The target is a response regulatory domain-containing protein from a Dehalococcoidia bacterium.

Target sequence: MQEQRRVLVVGRDTDDMDTVTSTLEGSGYSVTGTLHDDIAIDLAASSEFDAILMADMTQKERTELRGEVLRKQPKIKVVQAEGPESVLTLLKQALR

Starting nanobody, numbered sequentially like the target: QVQLVETGGGLVQAGGSLRLSCATSGFRHKILFMGWYRQAPGKERELVASIFGGKSKFYADSVKGRFTISRDNAKNTISLEMNSLKPDDTAVYYCNIEEGGSYGTSNWGQGTQVTVSS

Predicted structure:
């Protein structure tokens, strides 16, 4: 049985989140996501993820969320994307 | 105005089952995230189960295999089927949604009590 990689997606834009989720699920990833950082932290506290992908966030927002998530899962890979076009490439690179 | 009403809580013996429902209304935008949280006395609130993007389901490790979250789009309800209940599942259960287009805005219900006796 092949273990599916688990990805937590955090973003700000509903349409981009739909696109990112569809793209990643279409490539075989298990995806869950949220628009809220406190929910992302709760998810990271409740289950293990291979990567967190942060989209459509300012640098300050990304820095703060990364710190909180790494406290919960120090080995999680952190991926930062400007939009849905680059997410698969960046994720594959982070998870090589 | 967004409104959330939780129902279905109660007292049940260990090993029993309950089905929670959350009636939702008043949305102006697409709902992206729907979740169930719980909080027991003296403990922090924890996310139990959620649906993201209408299909992506998440379960906390403590309830995986025992709880099932579902959504009925036609009835605007979110349900949590809880099986094989344990005393440790005793808590107030809250539903929560994220509506798109609103930064940081969450909508919560008033909660429904679940008590599991040994």
């Amino acid at each position: 049985m092949q273990e599916q990689r688990r990805v937590l997606v955090v973003g700000r834009d509903t349409d981009d989140m739909d696109t990112v989720t569809s793209t990643l699920e279409g490539s075989g990833y298990s995806v869950t996501g949220t628009l809220h950082d406190d929910i992302a932290i709760d998810l990271a506290a409740s289950s293990e993820f291979d990567a967190i992908l942060m989209a459509d966030m300012t640098q300050k927002e990304r820095t703060e969320l990364r710190g909180e998530v790494l406290r919960k899962q120090p080995k999680i890979k952190v991926v930062q994307a400007e939009g849905p076009e680059s997410v698969l490439t960046l994720l594959k690179q982070a998870l090589r | 105005q967004v409104q959330l009403v939780e129902t279905g809580g109660g007292l049940v013996q260990a090993g029993g089952s309950l089905r929670l429902s959350c009636a939702t209304s008043g949305f102006r935008h697409k709902i992206l995230f729907m979740g169930w949280y719980r909080q027991a006395p003296g403990k922090e609130r924890e996310l139990v189960a959620s649906i993201f993007g209408g299909k992506s389901k998440f379960y906390a490790d403590s309830v995986k295999g025992r709880f099932t979250i579902s959504r009925d789009n036609a009835k605007n309800t979110i349900s949590l089927e809880m099986n094989s209940l344990k005393p440790d599942d005793t808590a107030v259960y809250y539903c929560n949604i994220e509506e798109g287009g609103s930064y940081g805005t969450s909508n919560w219900g008033q909660g429904t009590q679940v008590t599991v006796s040994s």

All structures and binding effects described here come from computation, and none has been measured.

## Mutant 1

What does F52L do in the binder's CDR2?

Prediction: The swap is expected to hurt. F52 lies against target M17, T32, G33 and T34, and with leucine the complex cannot be modelled reliably. This surface may need a flat ring.

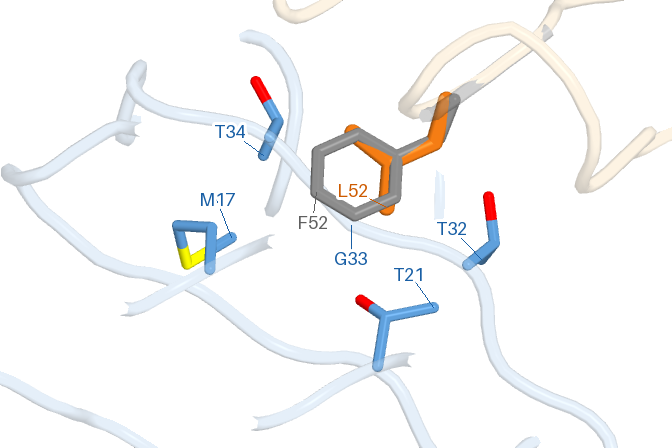
F52L overlaid on the earlier pose near target M17 and T32 to T34, with the old side chain gray, the new orange and target residues blue. Here and below, any dashes link polar atoms that lie close in one sampled model; the discussion ignores those that don't recur across predictions.

## Mutant 2

What happens with K30R in CDR1 plus G100R and T105L in CDR3?

Prediction: This is a poorer predicted binder. In the running best, K30 forms a salt bridge with target D18, G100 grazes target T14 and L35, and the T105 backbone hydrogen-bonds to target H36. The mutant has no dependable pose, and no swap can be singled out.

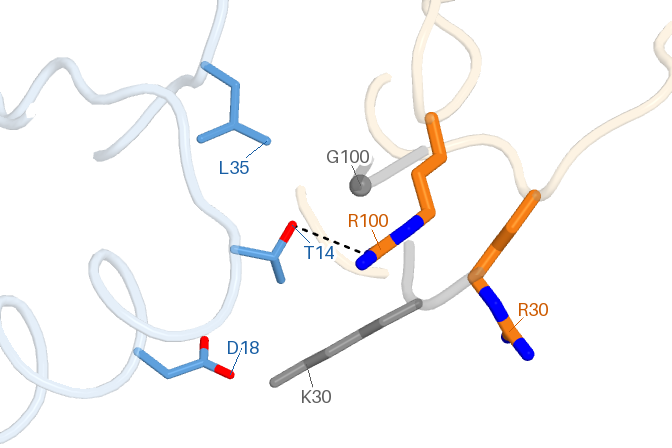
G100R and K30R with target T14, D18 and L35.

## Mutant 3

How does S56N in CDR2 fare?

Prediction: It is predicted to be neutral. Asparagine keeps serine's hydrogen bond to target E25 but drops the one to the target V31 backbone. Binder A60 gains packing against target S46, which may compensate.

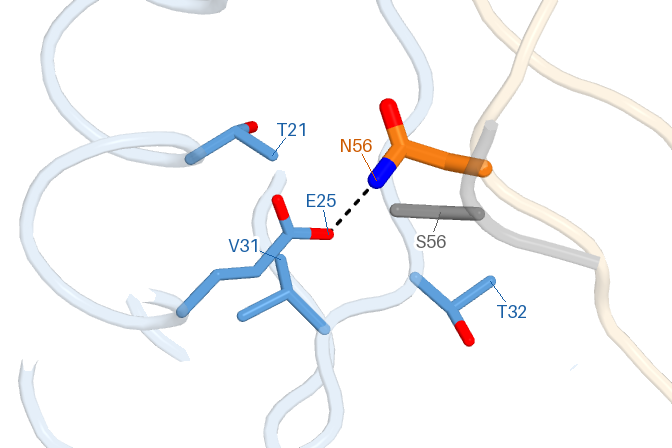
S56N beside target T21, E25, V31 and T32.

## Mutant 4

What comes of pairing F33I in CDR1 with S102G in CDR3?

Prediction: Predicted affinity is lower. F33 rests on target I39, while S102 only brushes target H36. The mutant's placement is uncertain. Losing the ring's hydrophobic contact is a plausible cause, though glycine could also loosen the loop.

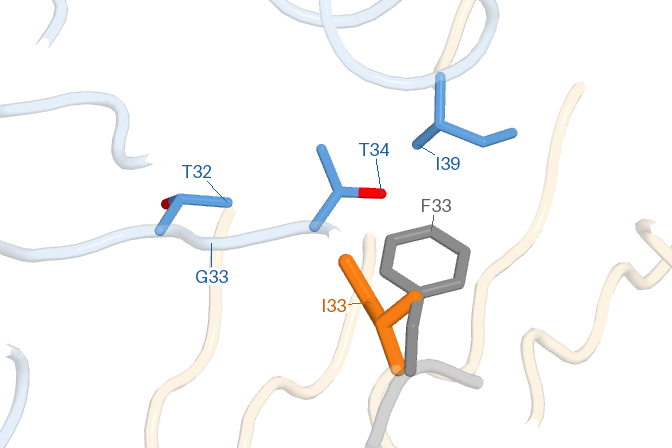
F33I with target T32, G33, T34 and I39.

## Mutant 5

What about S56R in CDR2 with Y103R and S106R in CDR3?

Prediction: The combination is computed to be favorable and becomes the running best. R56 trades serine's hydrogen bonds for a salt bridge with target E25 and packing on target T21 and E25. R106 reaches target D38 and I39, forming salt bridges with target D38 and D42, where serine only skimmed target H36. R103 gives up tyrosine's packing on target R12. Positive charge plausibly suits these acidic helices, but the swaps share the credit.

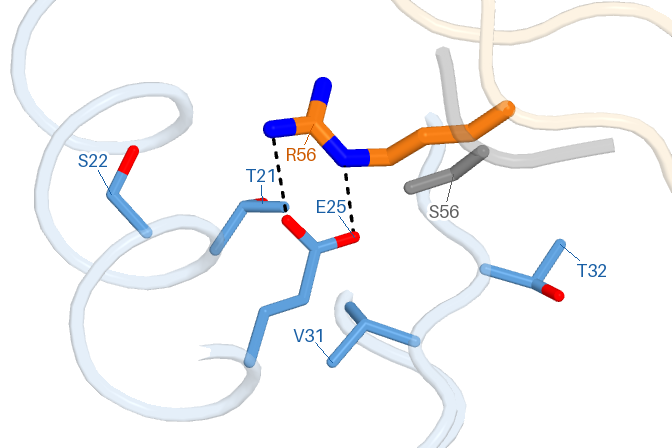
S56R with target T21, S22, E25, V31 and T32.

## Mutant 6

How do F58L in CDR2 and R106G in CDR3 affect the new running best?

Prediction: Predicted affinity is about the same, so neither is kept. Leucine retains F58's contacts with target T32 and F49 but loses target L43, S46 and S47. Glycine removes R106's salt bridges, and binder D61 leaves target S47. Extra packing by binder F52 on target V31 and T32 may offset these losses.

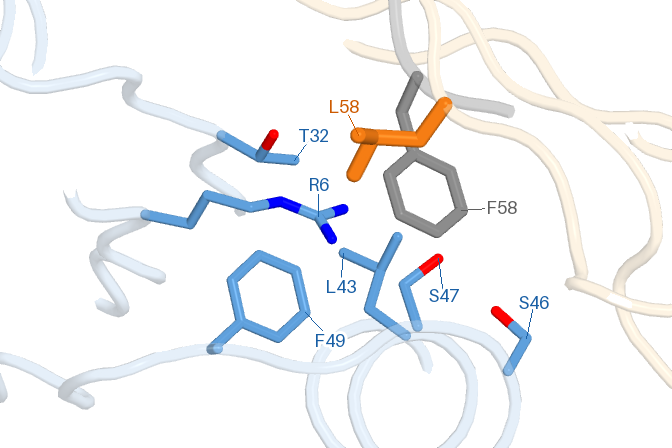
F58L among target R6, T32, L43, S46, S47 and F49.

## Mutant 7

What is the effect of F58Y?

Prediction: It is predicted to be deleterious. F58 sits among target T32, L43, S46, S47 and F49, and tyrosine leaves no trustworthy pose. Since the smaller leucine is tolerated in mutant 6, the added hydroxyl may be too bulky or polar here.

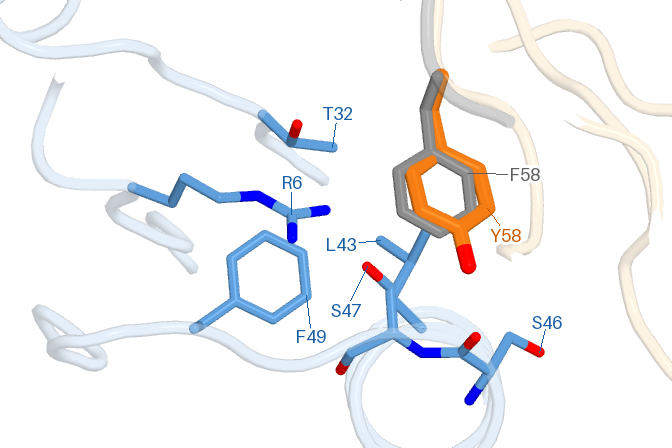
F58Y with target R6, T32, L43, S46, S47 and F49.

## Mutant 8

What follows from F52L together with E98D in CDR3?

Prediction: The pair is computed to be unfavorable. F52 covers target M17, G33 and T34, while E98 hydrogen-bonds to target H36 and lies against target H36 and I39. The mutant cannot be placed with confidence. F52L alone has that effect in mutant 1, so aspartate's role is unclear.

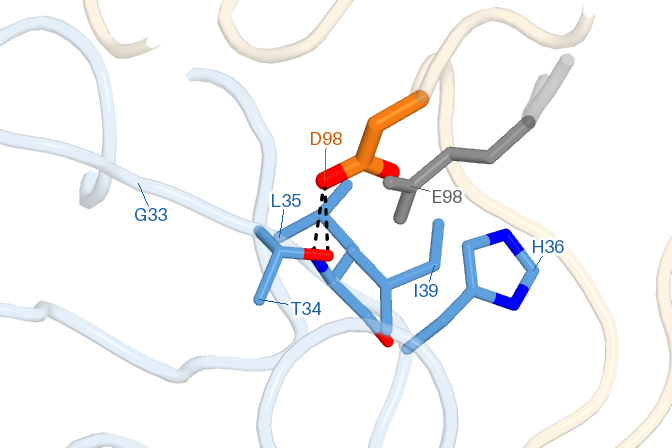
E98D near target G33 to H36 and I39.

## Mutant 9

Does S102N in CDR3 change anything?

Prediction: It is expected to make little difference. Serine and asparagine both make only glancing contact with target H36, so this polar exchange probably has little to act on.

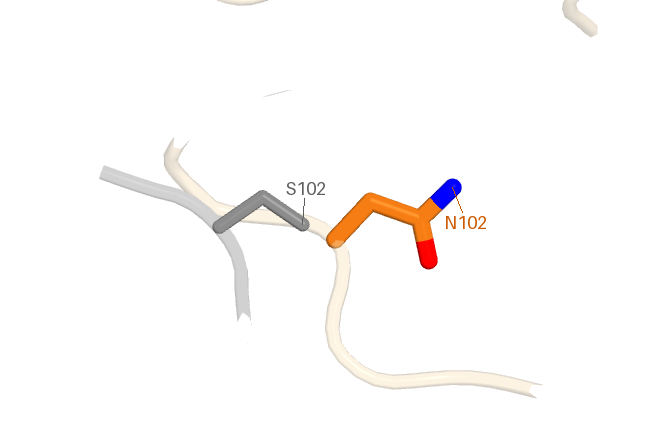
S102N, with no target residue near enough to draw.

## Mutant 10

Where do G104T and R106S in CDR3 lead?

Prediction: Computed binding is essentially unchanged. T104 just reaches target D38, where glycine had no lasting contact. S106 loses arginine's packing and its salt bridges with target D38 and D42. As in mutant 6, those bridges appear dispensable.

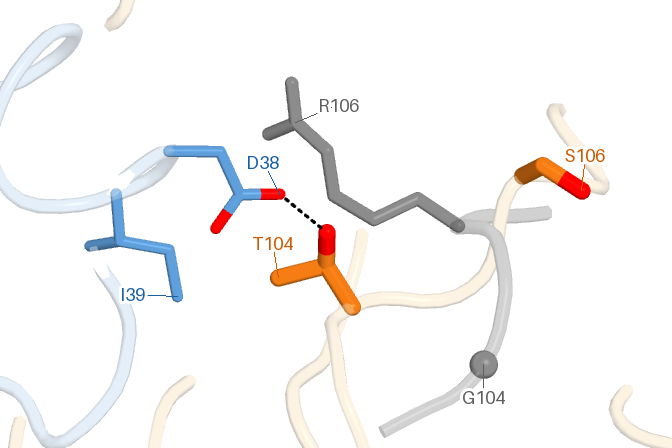
R106S and G104T near target D38 and I39, with the old binder overlaid on the new pose.

## Mutant 11

What does the charge reversal E98R do in CDR3?

Prediction: Predicted affinity is much higher, and this mutant becomes the running best. Arginine gives up glutamate's hydrogen bond to target H36, still packs against target H36 and I39, and adds a salt bridge with target D38. Replacing a negative charge with a positive one beside an acidic helix probably explains much of the gain.

Other contacts shift too. Binder E44 pairs with target K72, binder F52 reaches target L35, and binder D61 hydrogen-bonds to the target E48 backbone. Binder L32, R56 and F58 lose packing on target L35, E25 and F49, respectively.

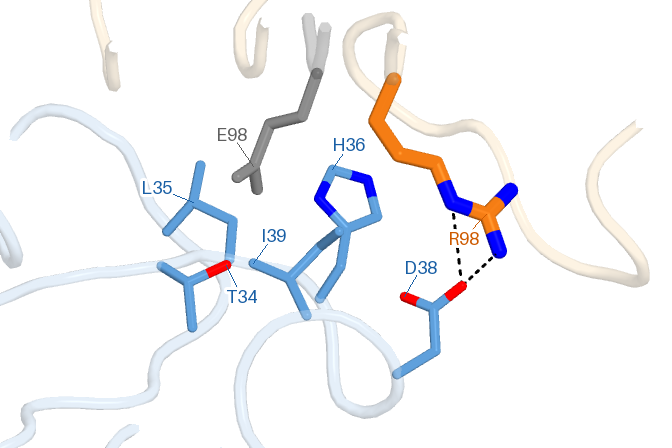
E98R with target T34, L35, H36, D38 and I39.

## Mutant 12

How does the binder respond to F33L in CDR1 with G104R in CDR3?

Prediction: The pair is expected to hurt badly. Leucine still contacts target I39, and R104, like glycine, hardly meets target D38. The binder E99 backbone loses its hydrogen bond to target H36, while binder R103 gains a salt bridge with target E61 and binder F58 regains target F49. These changes do not explain so large a drop.

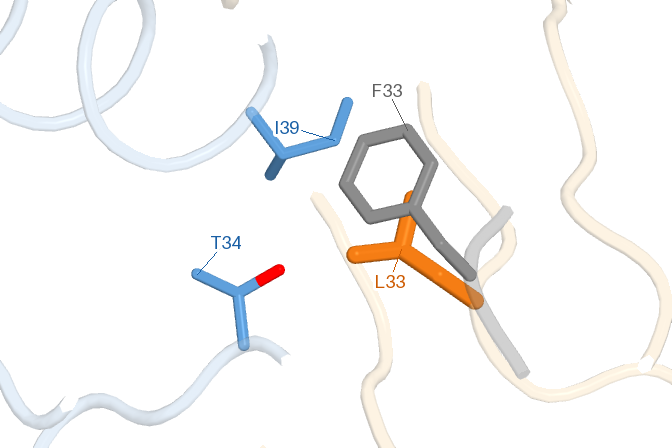
F33L beside target T34 and I39.

## Mutant 13

What do R103T and G104F do in CDR3?

Prediction: Together they are predicted to be neutral. Threonine loses R103's hydrogen bond to target H36 but also removes a positive charge near target R12, so the effects may cancel. F104 finds no stable contact. The binder E99 backbone again loses target H36, suggesting that this loss alone does not explain mutant 12.

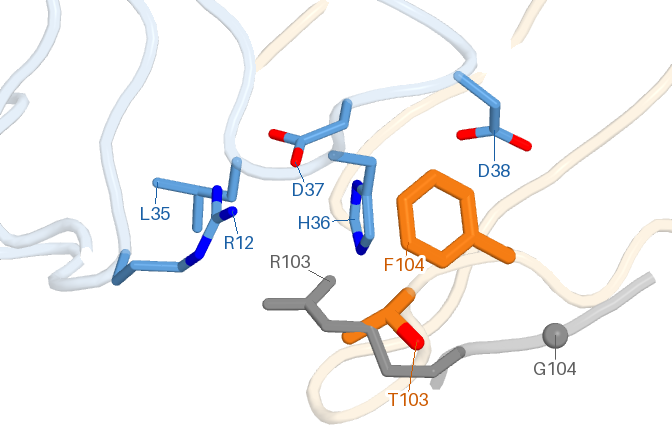
R103T and G104F with target R12 and L35 to D38.

## Mutant 14

What results from F52H in CDR2 plus R103F in CDR3?

Prediction: Predicted affinity holds roughly level. H52 exchanges phenylalanine's packing for contacts with target T32 and L43 and a hydrogen bond to the target G33 backbone. F103 makes no lasting contact, binder E44 loses target K72, and binder F58 regains target F49. Histidine is tolerated here where leucine earlier was not, consistent with a preference for a flat ring at 52.

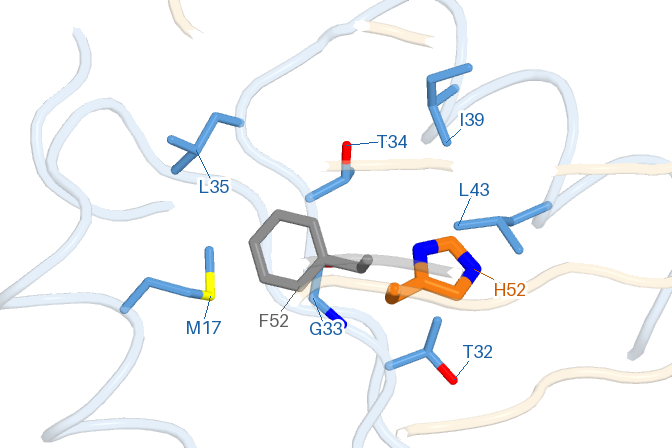
F52H with target M17, T32 to L35, I39 and L43.

## Mutant 15

How does L32R in CDR1 turn out?

Prediction: It is expected neither to help nor to hurt. Arginine, like leucine, only grazes target T14 and L35, and it forms no salt bridge. Binder E44 loses target K72 and binder F52 loses target L35, at little apparent cost.

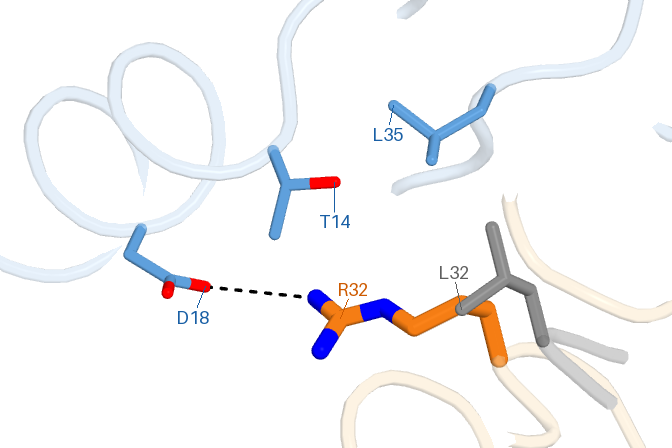
L32R near target T14, D18 and L35.

## Mutant 16

What happens when L32I in CDR1 accompanies R56Q in CDR2?

Prediction: This is a better predicted binder and becomes the running best. Q56 leaves target T21 and the salt bridge with target E25, instead packing on target T32 and hydrogen-bonding to the backbone of target V31 and G33. An amide suits the exposed edge of a strand, and glutamine may reach it better than the shorter asparagine of mutant 3. I32 stays peripheral, brushing target L35 and H36, so Q56 is the likelier contributor, though it is not tested alone.

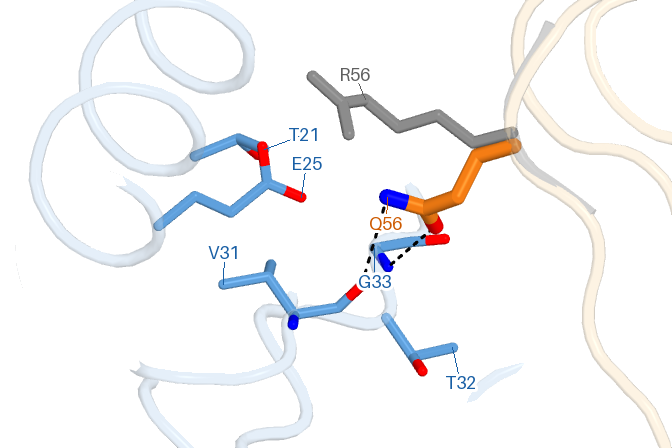
R56Q with target T21, E25 and V31 to G33.

## Mutant 17

What is the result of F33I in CDR1 with S102D in CDR3?

Prediction: The pair is computed to be strongly unfavorable. Isoleucine keeps contact with target I39, but D102 loses the backbone hydrogen bond that S102 makes to target H36. Negative charge may be unwelcome near the acidic helix. Every mutant replacing F33 also fares worse, although each carries another swap.

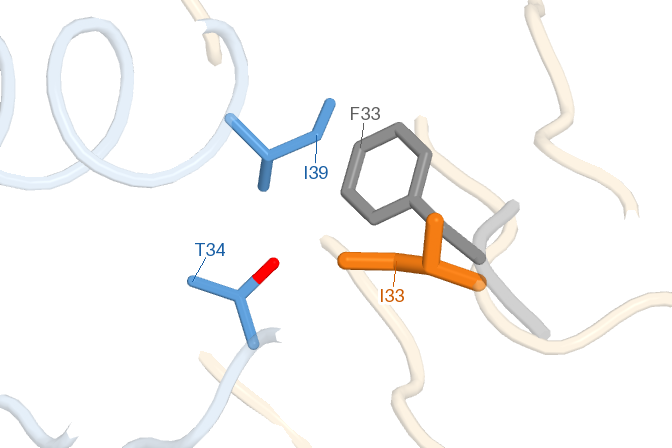
F33I next to target T34 and I39.

## What this target wants

The best design overall is mutant 16, a far better predicted binder than the start, with a confidently modelled interface. It carries L32I, S56Q, E98R, Y103R and S106R.

Final sequence: QVQLVETGGGLVQAGGSLRLSCATSGFRHKIIFMGWYRQAPGKERELVASIFGGKQKFYADSVKGRFTISRDNAKNTISLEMNSLKPDDTAVYYCNIREGGSRGTRNWGQGTQVTVSS

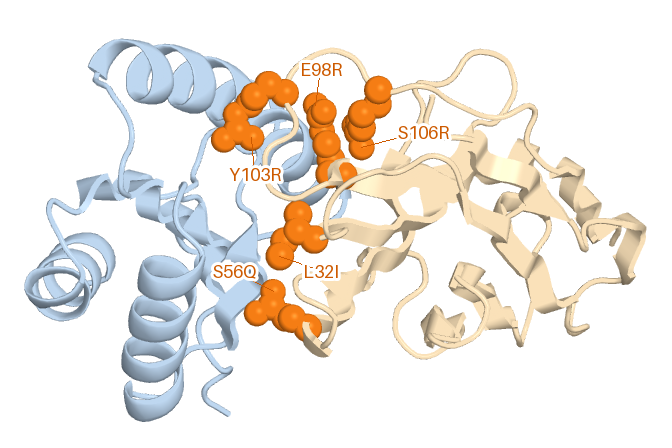
The final complex, with the target pale blue, the binder pale orange and side chains changed from the start as orange spheres.

The predictions most clearly favor arginine at binder position 98, packed against target H36 and I39 and paired with target D38. They also favor a flat ring at 52 over the target strand around G33, hydrophobic packing at 58 near target T32, and probably phenylalanine at 33 against target I39. Glutamine at 56 appears to suit the backbone of target V31 and G33. The framework supports these contacts, with binder Y37, L47, A60 and D61 lying along target D42 to E48.

Binder positions 32, 103 and 106 appear tolerant, so a modelled salt bridge does not always raise predicted affinity. The predictions argue against leucine at 52 and tyrosine at 58 and, less certainly, against aliphatic side chains at 33 and acidic ones at 98 or 102.